Side-chain substitutions in a minibinder against a RidA family protein

The target was a RidA family protein from Devosia, possibly a single domain of it. The site examined combined a strand edge, a neighboring helix and nearby loops, and the binder was a miniprotein of 74 residues.

Target sequence: MTAPNRLNPPTLPNSEAIGYSQISITTGRLAFVSGQVAIMADGGLTPADIVSQTDLIIANLTEALKALEASPHDIAQIRIYVVDMTPVEVETVMRKMGEFLSGAKPSLTGIGVSALASPEFLLEIEMVVQLADRSAD

Starting binder sequence: MKLIEEKILTREEALKKFEKFKNEKASSLTFGPVFKDGKSYLKFVIEDKDGNLYVFLFNRDDGLKEVRYEFYKN

Here is the predicted structure of the unmutated complex.
């Protein structure tokens, strides 16, 4: 399985030391995973706290990777959207994402937004995943 | 865009300033990890309607205790 090629030119900030890449170059097929919020497949209540919401989102991202037969190293890009979150809370999200990424260094963007689809959602995470090339296809 | 002010803040000072600027000035907000001067930071950029940037670099290596603040005028 071929991971995205990471390119970190010296004329851009050094991001590799802290777990993300400035540029990710892909080939072949891409999967665009819808942004995940803290909703379980069974429709249970969204927890109020940032830790539980982040864990649920990561569980959903993990299920998406499983469905794609992919690992975190196949992720080309992550976007993280937060609503009215403090720097301490954002750091908590970023550390949990680092654990999920397991050494993968996708391209990454973090954005503060005024609202998500429902008022209980504190964050949303979307990703783009490079798929393995299947010569038998 | 010109760097006008650069300060070292404590965490408490930075959180108060960040919250104030977020509520009073922010037209947009972005964040991400950065590596600078041998240290790992969580960087926040507040942009106001005039394009000025209010940048907060929270030191991730010391538990967000030391914060670098930078103001850029458009």
């Amino acid at each position: 399985m071929t991971a995205p090629n990471r390119l970190n030119p010296p004329t851009l900030p050094n991001s590799e030391a802290i777990g993300y890449s400035q540029i990710s170059i892909t080939t072949g097929r891409l999967a665009f995973v819808s942004g995940q919020v803290a909703i379980m497949a069974d429709g249970g209540l969204t927890p109020a706290d940032i830790v539980s919401q982040t864990d649920l989102i990561i569980a959903n991202l993990t299920e998406a990777l499983k469905a794609l037969e992919a690992s975190p190293h196949d992720i080309a890009q992550i976007r993280i959207y937060v609503v009215d979150m403090t720097p301490v809370e954002v750091e908590t999200v970023m550390r949990k994402m680092g654990e999920f990424l397991s050494g993968a260094k996708p391209s990454l963007t973090g954005i503060g937004v005024s609202a998500l689809a429902s008022p209980e959602f504190l964050l949303e995470i979307e990703m783009v995943v490079q798929l393995a090339d299947r010569s038998a296809d | 865009m010109k760097l006008i002010e650069e300060k070292i803040l404590t965490r408490e000072e930075a959180l108060k300033k960040f919250e104030k600027f977020k509520n009073e000035k922010a037209s947009s907000l972005t964040f991400g990890p950065v590596f600078k001067d041998g240290k790992s930071y969580l960087k926040f950029v507040i942009e106001d309607k005039d394009g000025n940037l209010y940048v907060f670099l929270f030191n991730r290596d010391d538990g967000l205790k030391e914060v670098r603040y930078e103001f850029y005028k458009n």

All structures and outcomes described here were computed, and none was tested in the laboratory.

In the starting model, the binder's second strand formed backbone hydrogen bonds with target Gly110 and Gly112, while its first helix lay against target Pro87. Each mutant was made from the running best and compared with it.

Assessment of L29I + S40N placed its predicted binding above that of the starting design. On the binder's second strand, Ile29 kept the backbone bond to target Gly112 but packed against Met85 instead of that glycine. On the third strand, Asn40 rested on target Ile18, which serine had only grazed. Binder Phe18, Lys22 and Phe31 also gained contact with Met85. Closer packing around this methionine may have helped, although the substitutions were not tested separately. Both were carried forward.

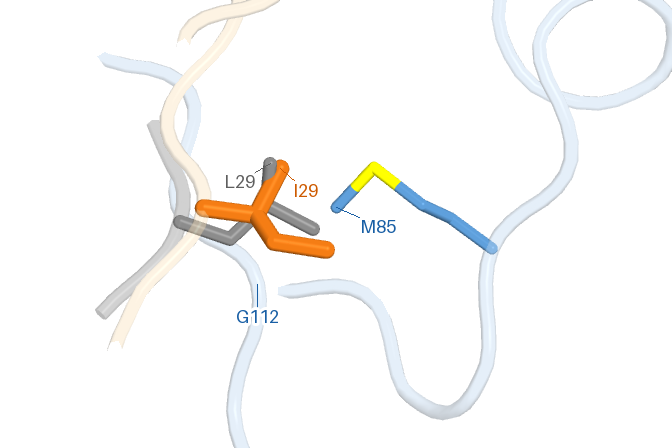
L29I beside target Met85 and Gly112, with the old side chain in gray, the new one in orange and target residues in blue. Only one of the repeated predictions is pictured each time, with dashes for its possible hydrogen bonds; the text follows the consensus of the predictions, so the two can differ.

Predicted binding by the F31R mutant trailed that of the running best by a wide margin. Binder Phe31, on the second strand, had nestled among target Ile80, Val82, Met85, Val90, Met94 and Ile111. With arginine, the model could not place the binder reliably. A charged group was probably a poor fit for this nonpolar pocket.

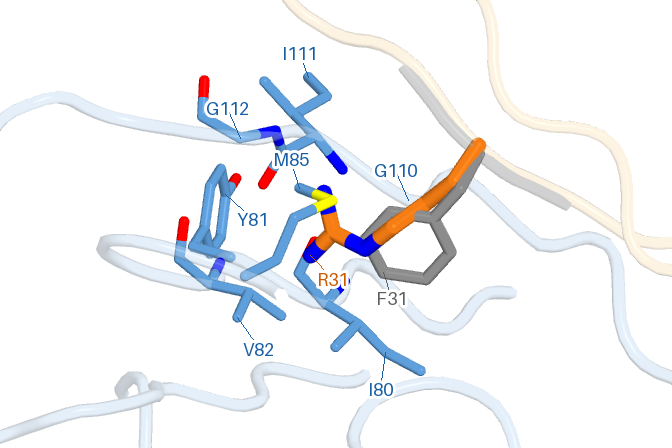
F31R laid onto the earlier design's pose, near target Ile80, Val82, Met85 and Ile111.

Against the target, V34Y made for an essentially unchanged binder in the prediction. Val34, on the second strand, had only brushed target Ile18, whereas tyrosine reached target Pro13. This peripheral contact apparently added little, and valine was retained.

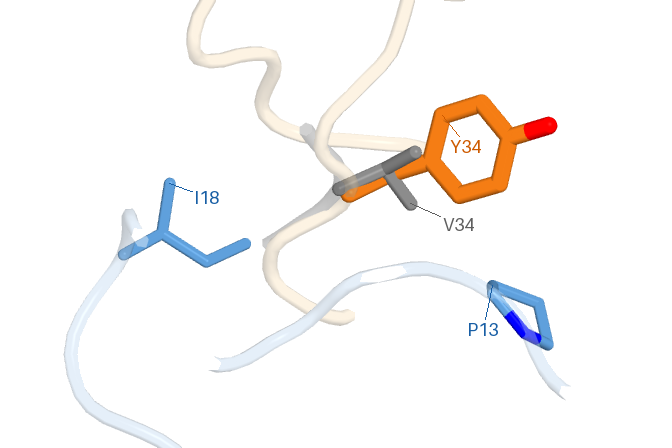
V34Y with target Pro13 and Ile18.

Under F31L, predicted affinity fell sharply. Leucine kept the backbone bond and packing with target Gly110 but lost the rest of the pocket, and binder Phe18, Lys22 and Ile29 lost hold of target Met85. Nonpolar character alone thus seemed insufficient without the reach and flat face of the ring.

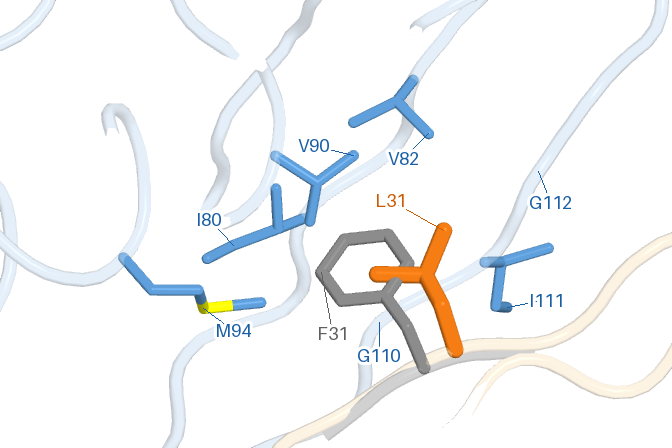
F31L among target Ile80, Val82, Val90, Met94 and Ile111.

Modelling of R11Q + V34A + F35L put it ahead of the running best. Arg11 in the binder's helix had skimmed target Val88, and glutamine made no lasting contact. Ala34, like valine, scarcely met target Ile18. Next along the strand, Leu35 kept target Asn14 and Ile18 but gave up Ala17, and binder Pro33 lost a backbone hydrogen bond to target Tyr20. The contacts did not explain the gain, and all three substitutions were carried forward.

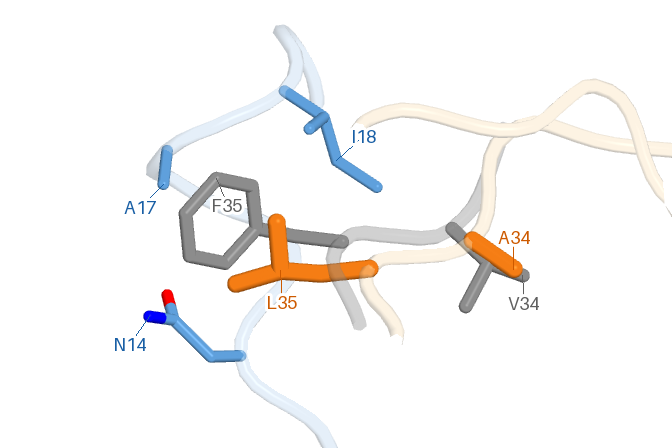
F35L and V34A near target Asn14, Ala17 and Ile18.

Binding by the L15A + L35I + F44M mutant was predicted to fall far short of the running best. Ala15 in the helix no longer reached target Pro87 and Val88, Ile35 lost target Asn14, and Met44 on the third strand kept Pro87 and Val90 but lost Met85. Binder Phe18, Lys22 and Ile29 also parted from Met85. Thinner nonpolar packing was a likely cause, though no single substitution could be blamed.

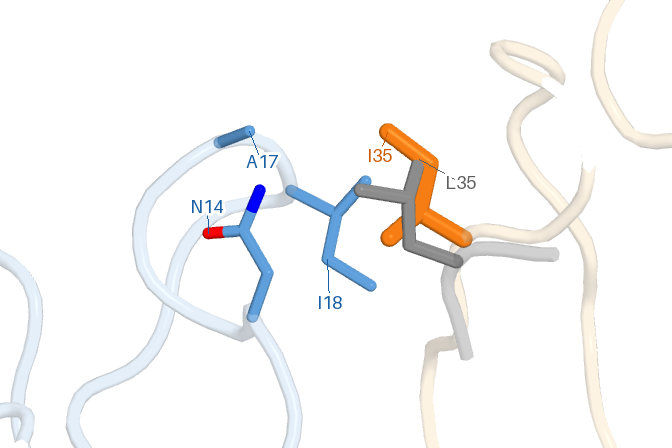
L35I near target Asn14, Ala17 and Ile18.

F21Y made for a binder of much the same expected strength. Neither side chain at this helix position touched the target consistently, so the added hydroxyl had no evident partner there. It was not kept.

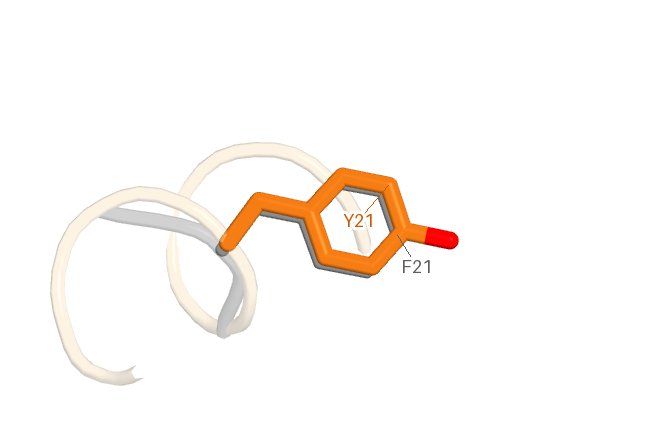
F21Y, with no target residue close enough to be drawn.

With N40Y + R60Q, computed affinity dropped steeply. Tyr40 added target Ala17 to its contact with Ile18. Arg60, in a binder loop, had formed a salt bridge with target Glu91 and a backbone hydrogen bond with Arg95, whereas neutral glutamine made no stable contact. Losing the charge pair was a plausible cause, but the bulky tyrosine may have contributed.

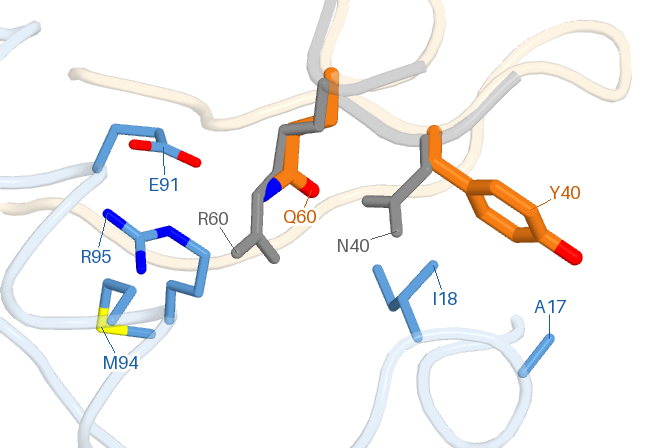
R60Q and N40Y with target Ala17, Ile18, Glu91, Met94 and Arg95.

The prediction for I29L + L35E + N40S placed it level with the running best. Leu29 packed on both target Met85 and Gly112, Glu35 retained Asn14 and Ile18, and Ser40 drew back from Ile18. Position 35 thus appeared to tolerate a charge. Restoring the original residues at 29 and 40 carried no clear cost in this combination, which was not adopted.

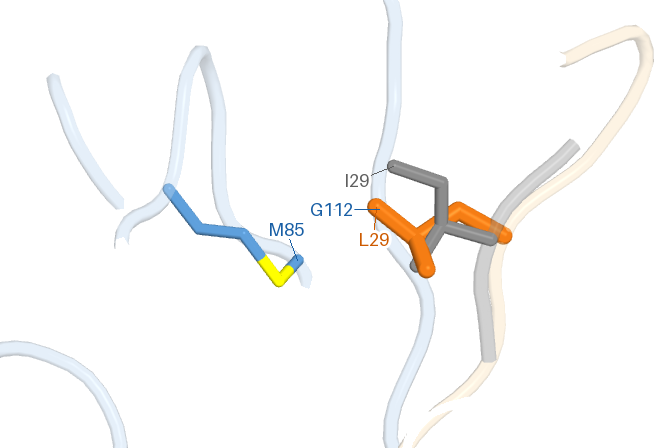
I29L with target Met85 and Gly112.

Modelled binding by the F18E mutant lagged far behind that of the running best. Phe18 in the binder's helix had covered target Met85 and Pro87, but glutamate touched only the proline. Binder Ile29, Phe31 and Phe44 lost Met85 as well, suggesting that the ring supported a whole nonpolar cluster that a carboxylate could not maintain.

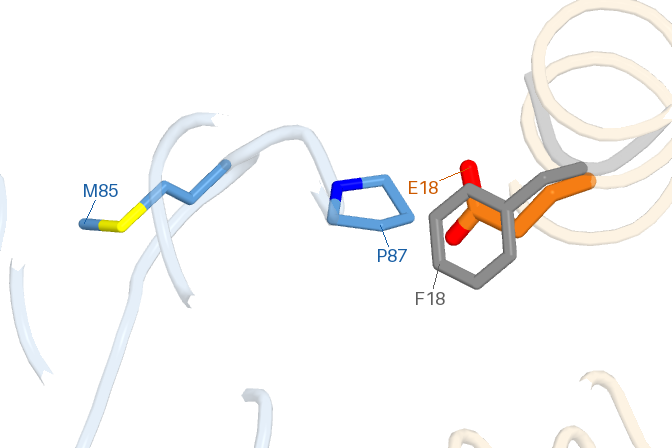
F18E with target Met85 and Pro87.

Against the target, G32I made for a better predicted binder. Gly32, on the second strand, had made no persistent contact, whereas isoleucine packed against target Tyr20 and Leu108. The branched side chain probably buried unused nonpolar surface, and it also suits a strand better than flexible glycine does. It was carried forward.

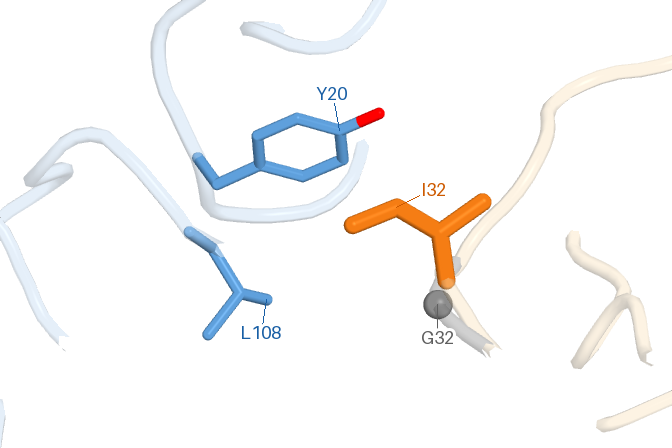
G32I with target Tyr20 and Leu108.

Under L15M, expected affinity held steady. Methionine in the binder's helix kept contact with target Pro87 but not Val88, suggesting that another sizeable nonpolar residue could serve here. Leucine remained in place.

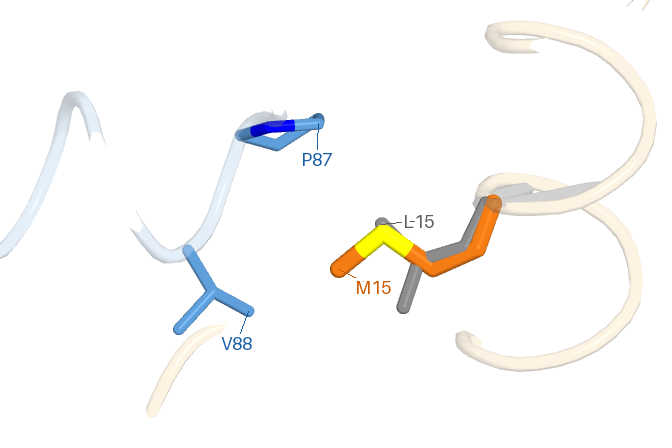
L15M with target Pro87 and Val88.

Evaluation of N40D left it about even with the running best in predicted binding. Aspartate lay against target Ile18 as the similarly shaped asparagine had, and its charge seemed to matter little. Asn40 stayed.

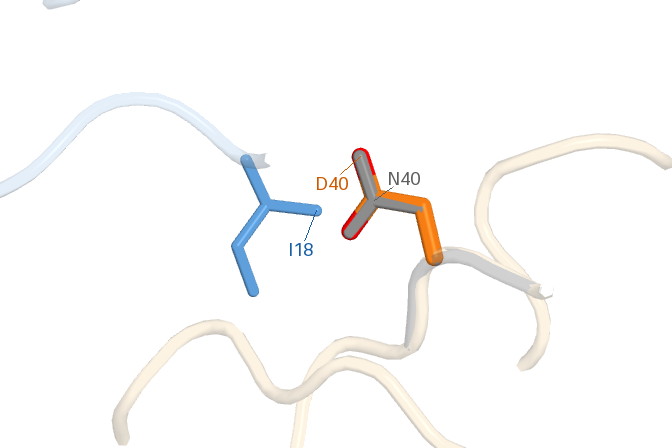
N40D with target Ile18.

Binding by the I29S + F31L mutant was computed to be much weaker than that of the running best, and no dependable pose emerged. Ile29 had packed on target Met85, and Phe31 had filled the adjoining pocket. Since F31L had been very damaging alone, the effect of the small, polar serine could not be judged.

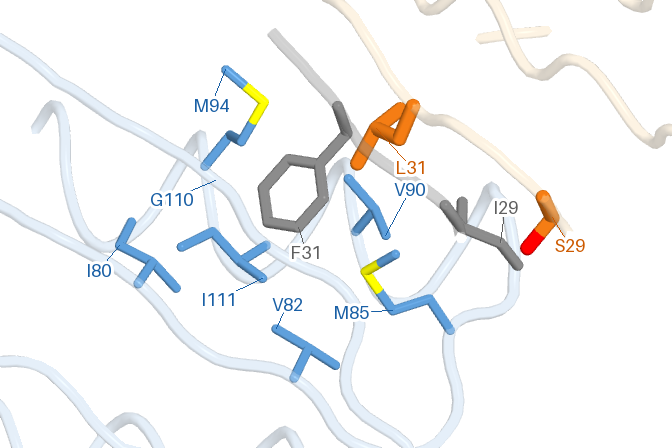
F31L and I29S near target Ile80, Val82, Met85, Val90 and Met94.

F18L + F31L + P33S made for a far worse binder in the model, again with uncertain placement. The substitutions removed both rings from around target Met85, along with a proline that had packed on target Ile18, Tyr20, Met94 and Leu108. F31L could have accounted for the decline, leaving the roles of the others unresolved.

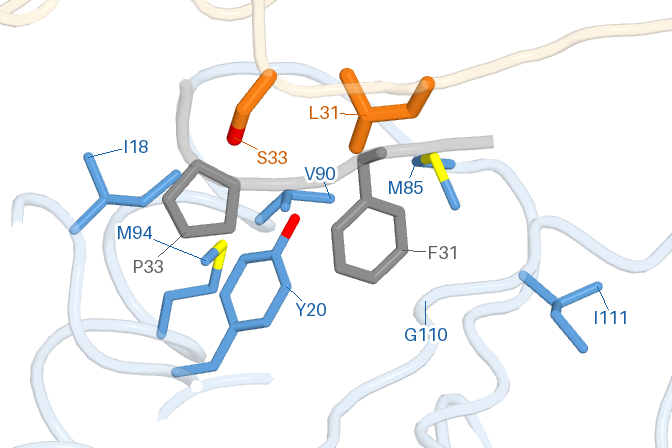
F31L and P33S near target Ile18, Tyr20, Met85, Val90 and Met94.

With T10N + S27V + L53Q, predicted affinity stayed about the same. These positions, on the binder's first, second and fourth strands, made no regular target contact before or after, which probably explained the indifference. None was retained.

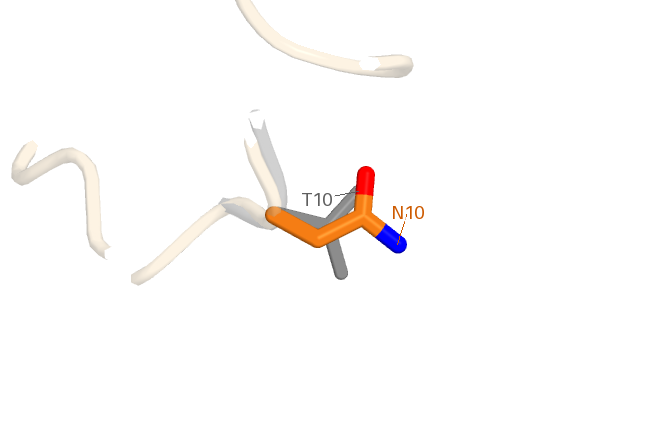
T10N, with no target residue near enough to be shown.

Modelling of F58L placed it below the running best. On the binder's fourth strand, leucine still packed on target Pro87. However, binder Arg60 lost its backbone hydrogen bond to target Arg95, and binder Glu19 approached the like-charged target Asp84, although binder Leu42 gained target Met94. The larger ring may have held the surrounding interface in a better position, and Phe58 was kept.

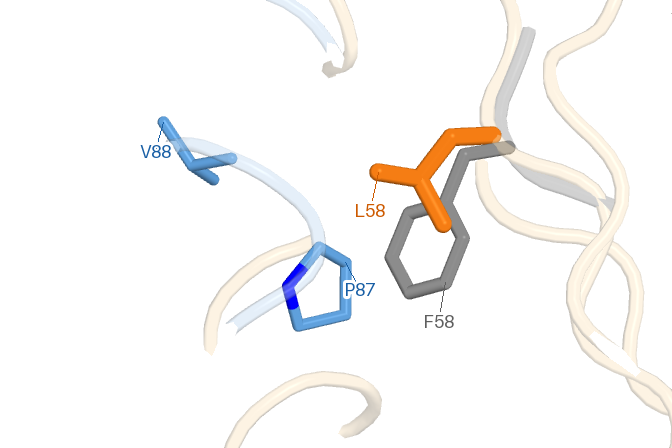
F58L with target Pro87 and Val88.

The best design overall carried R11Q + L29I + G32I + V34A + F35L + S40N. It was predicted to bind far better than the starting design, with a confidently modelled interface.

Final binder sequence: MKLIEEKILTQEEALKKFEKFKNEKASSITFIPALKDGKNYLKFVIEDKDGNLYVFLFNRDDGLKEVRYEFYKN

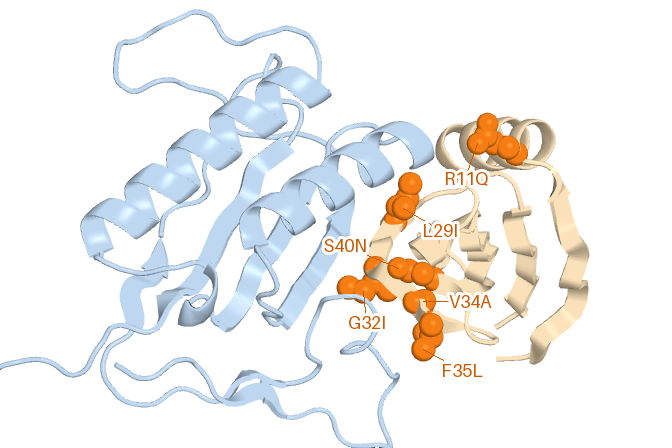
The final complex, with the target in pale blue, the binder in pale orange and side chains that differ from the start as orange spheres.

The predictions favored a binder strand paired with target Gly110 and Gly112 and supported by large nonpolar side chains. Phenylalanine was preferred at binder position 31, in the pocket lined by target Ile80, Val82, Met85, Val90, Met94 and Ile111, and at 18 and 58, beside target Pro87. Isoleucine at 32 added useful packing on target Tyr20 and Leu108. Leucine or isoleucine served at 29, and leucine or methionine at 15. Pro33, Phe44 and the Arg60 salt bridge to target Glu91 also appeared worth keeping, although each was changed only in combination.

Binder positions 34, 35 and 40 were more permissive, and positions away from the interface offered no evident gain. The changes to avoid, on these predictions, were a charge at 18 or 31, leucine in place of the ring at 31 or 58, and combinations that loosened the packing around target Met85.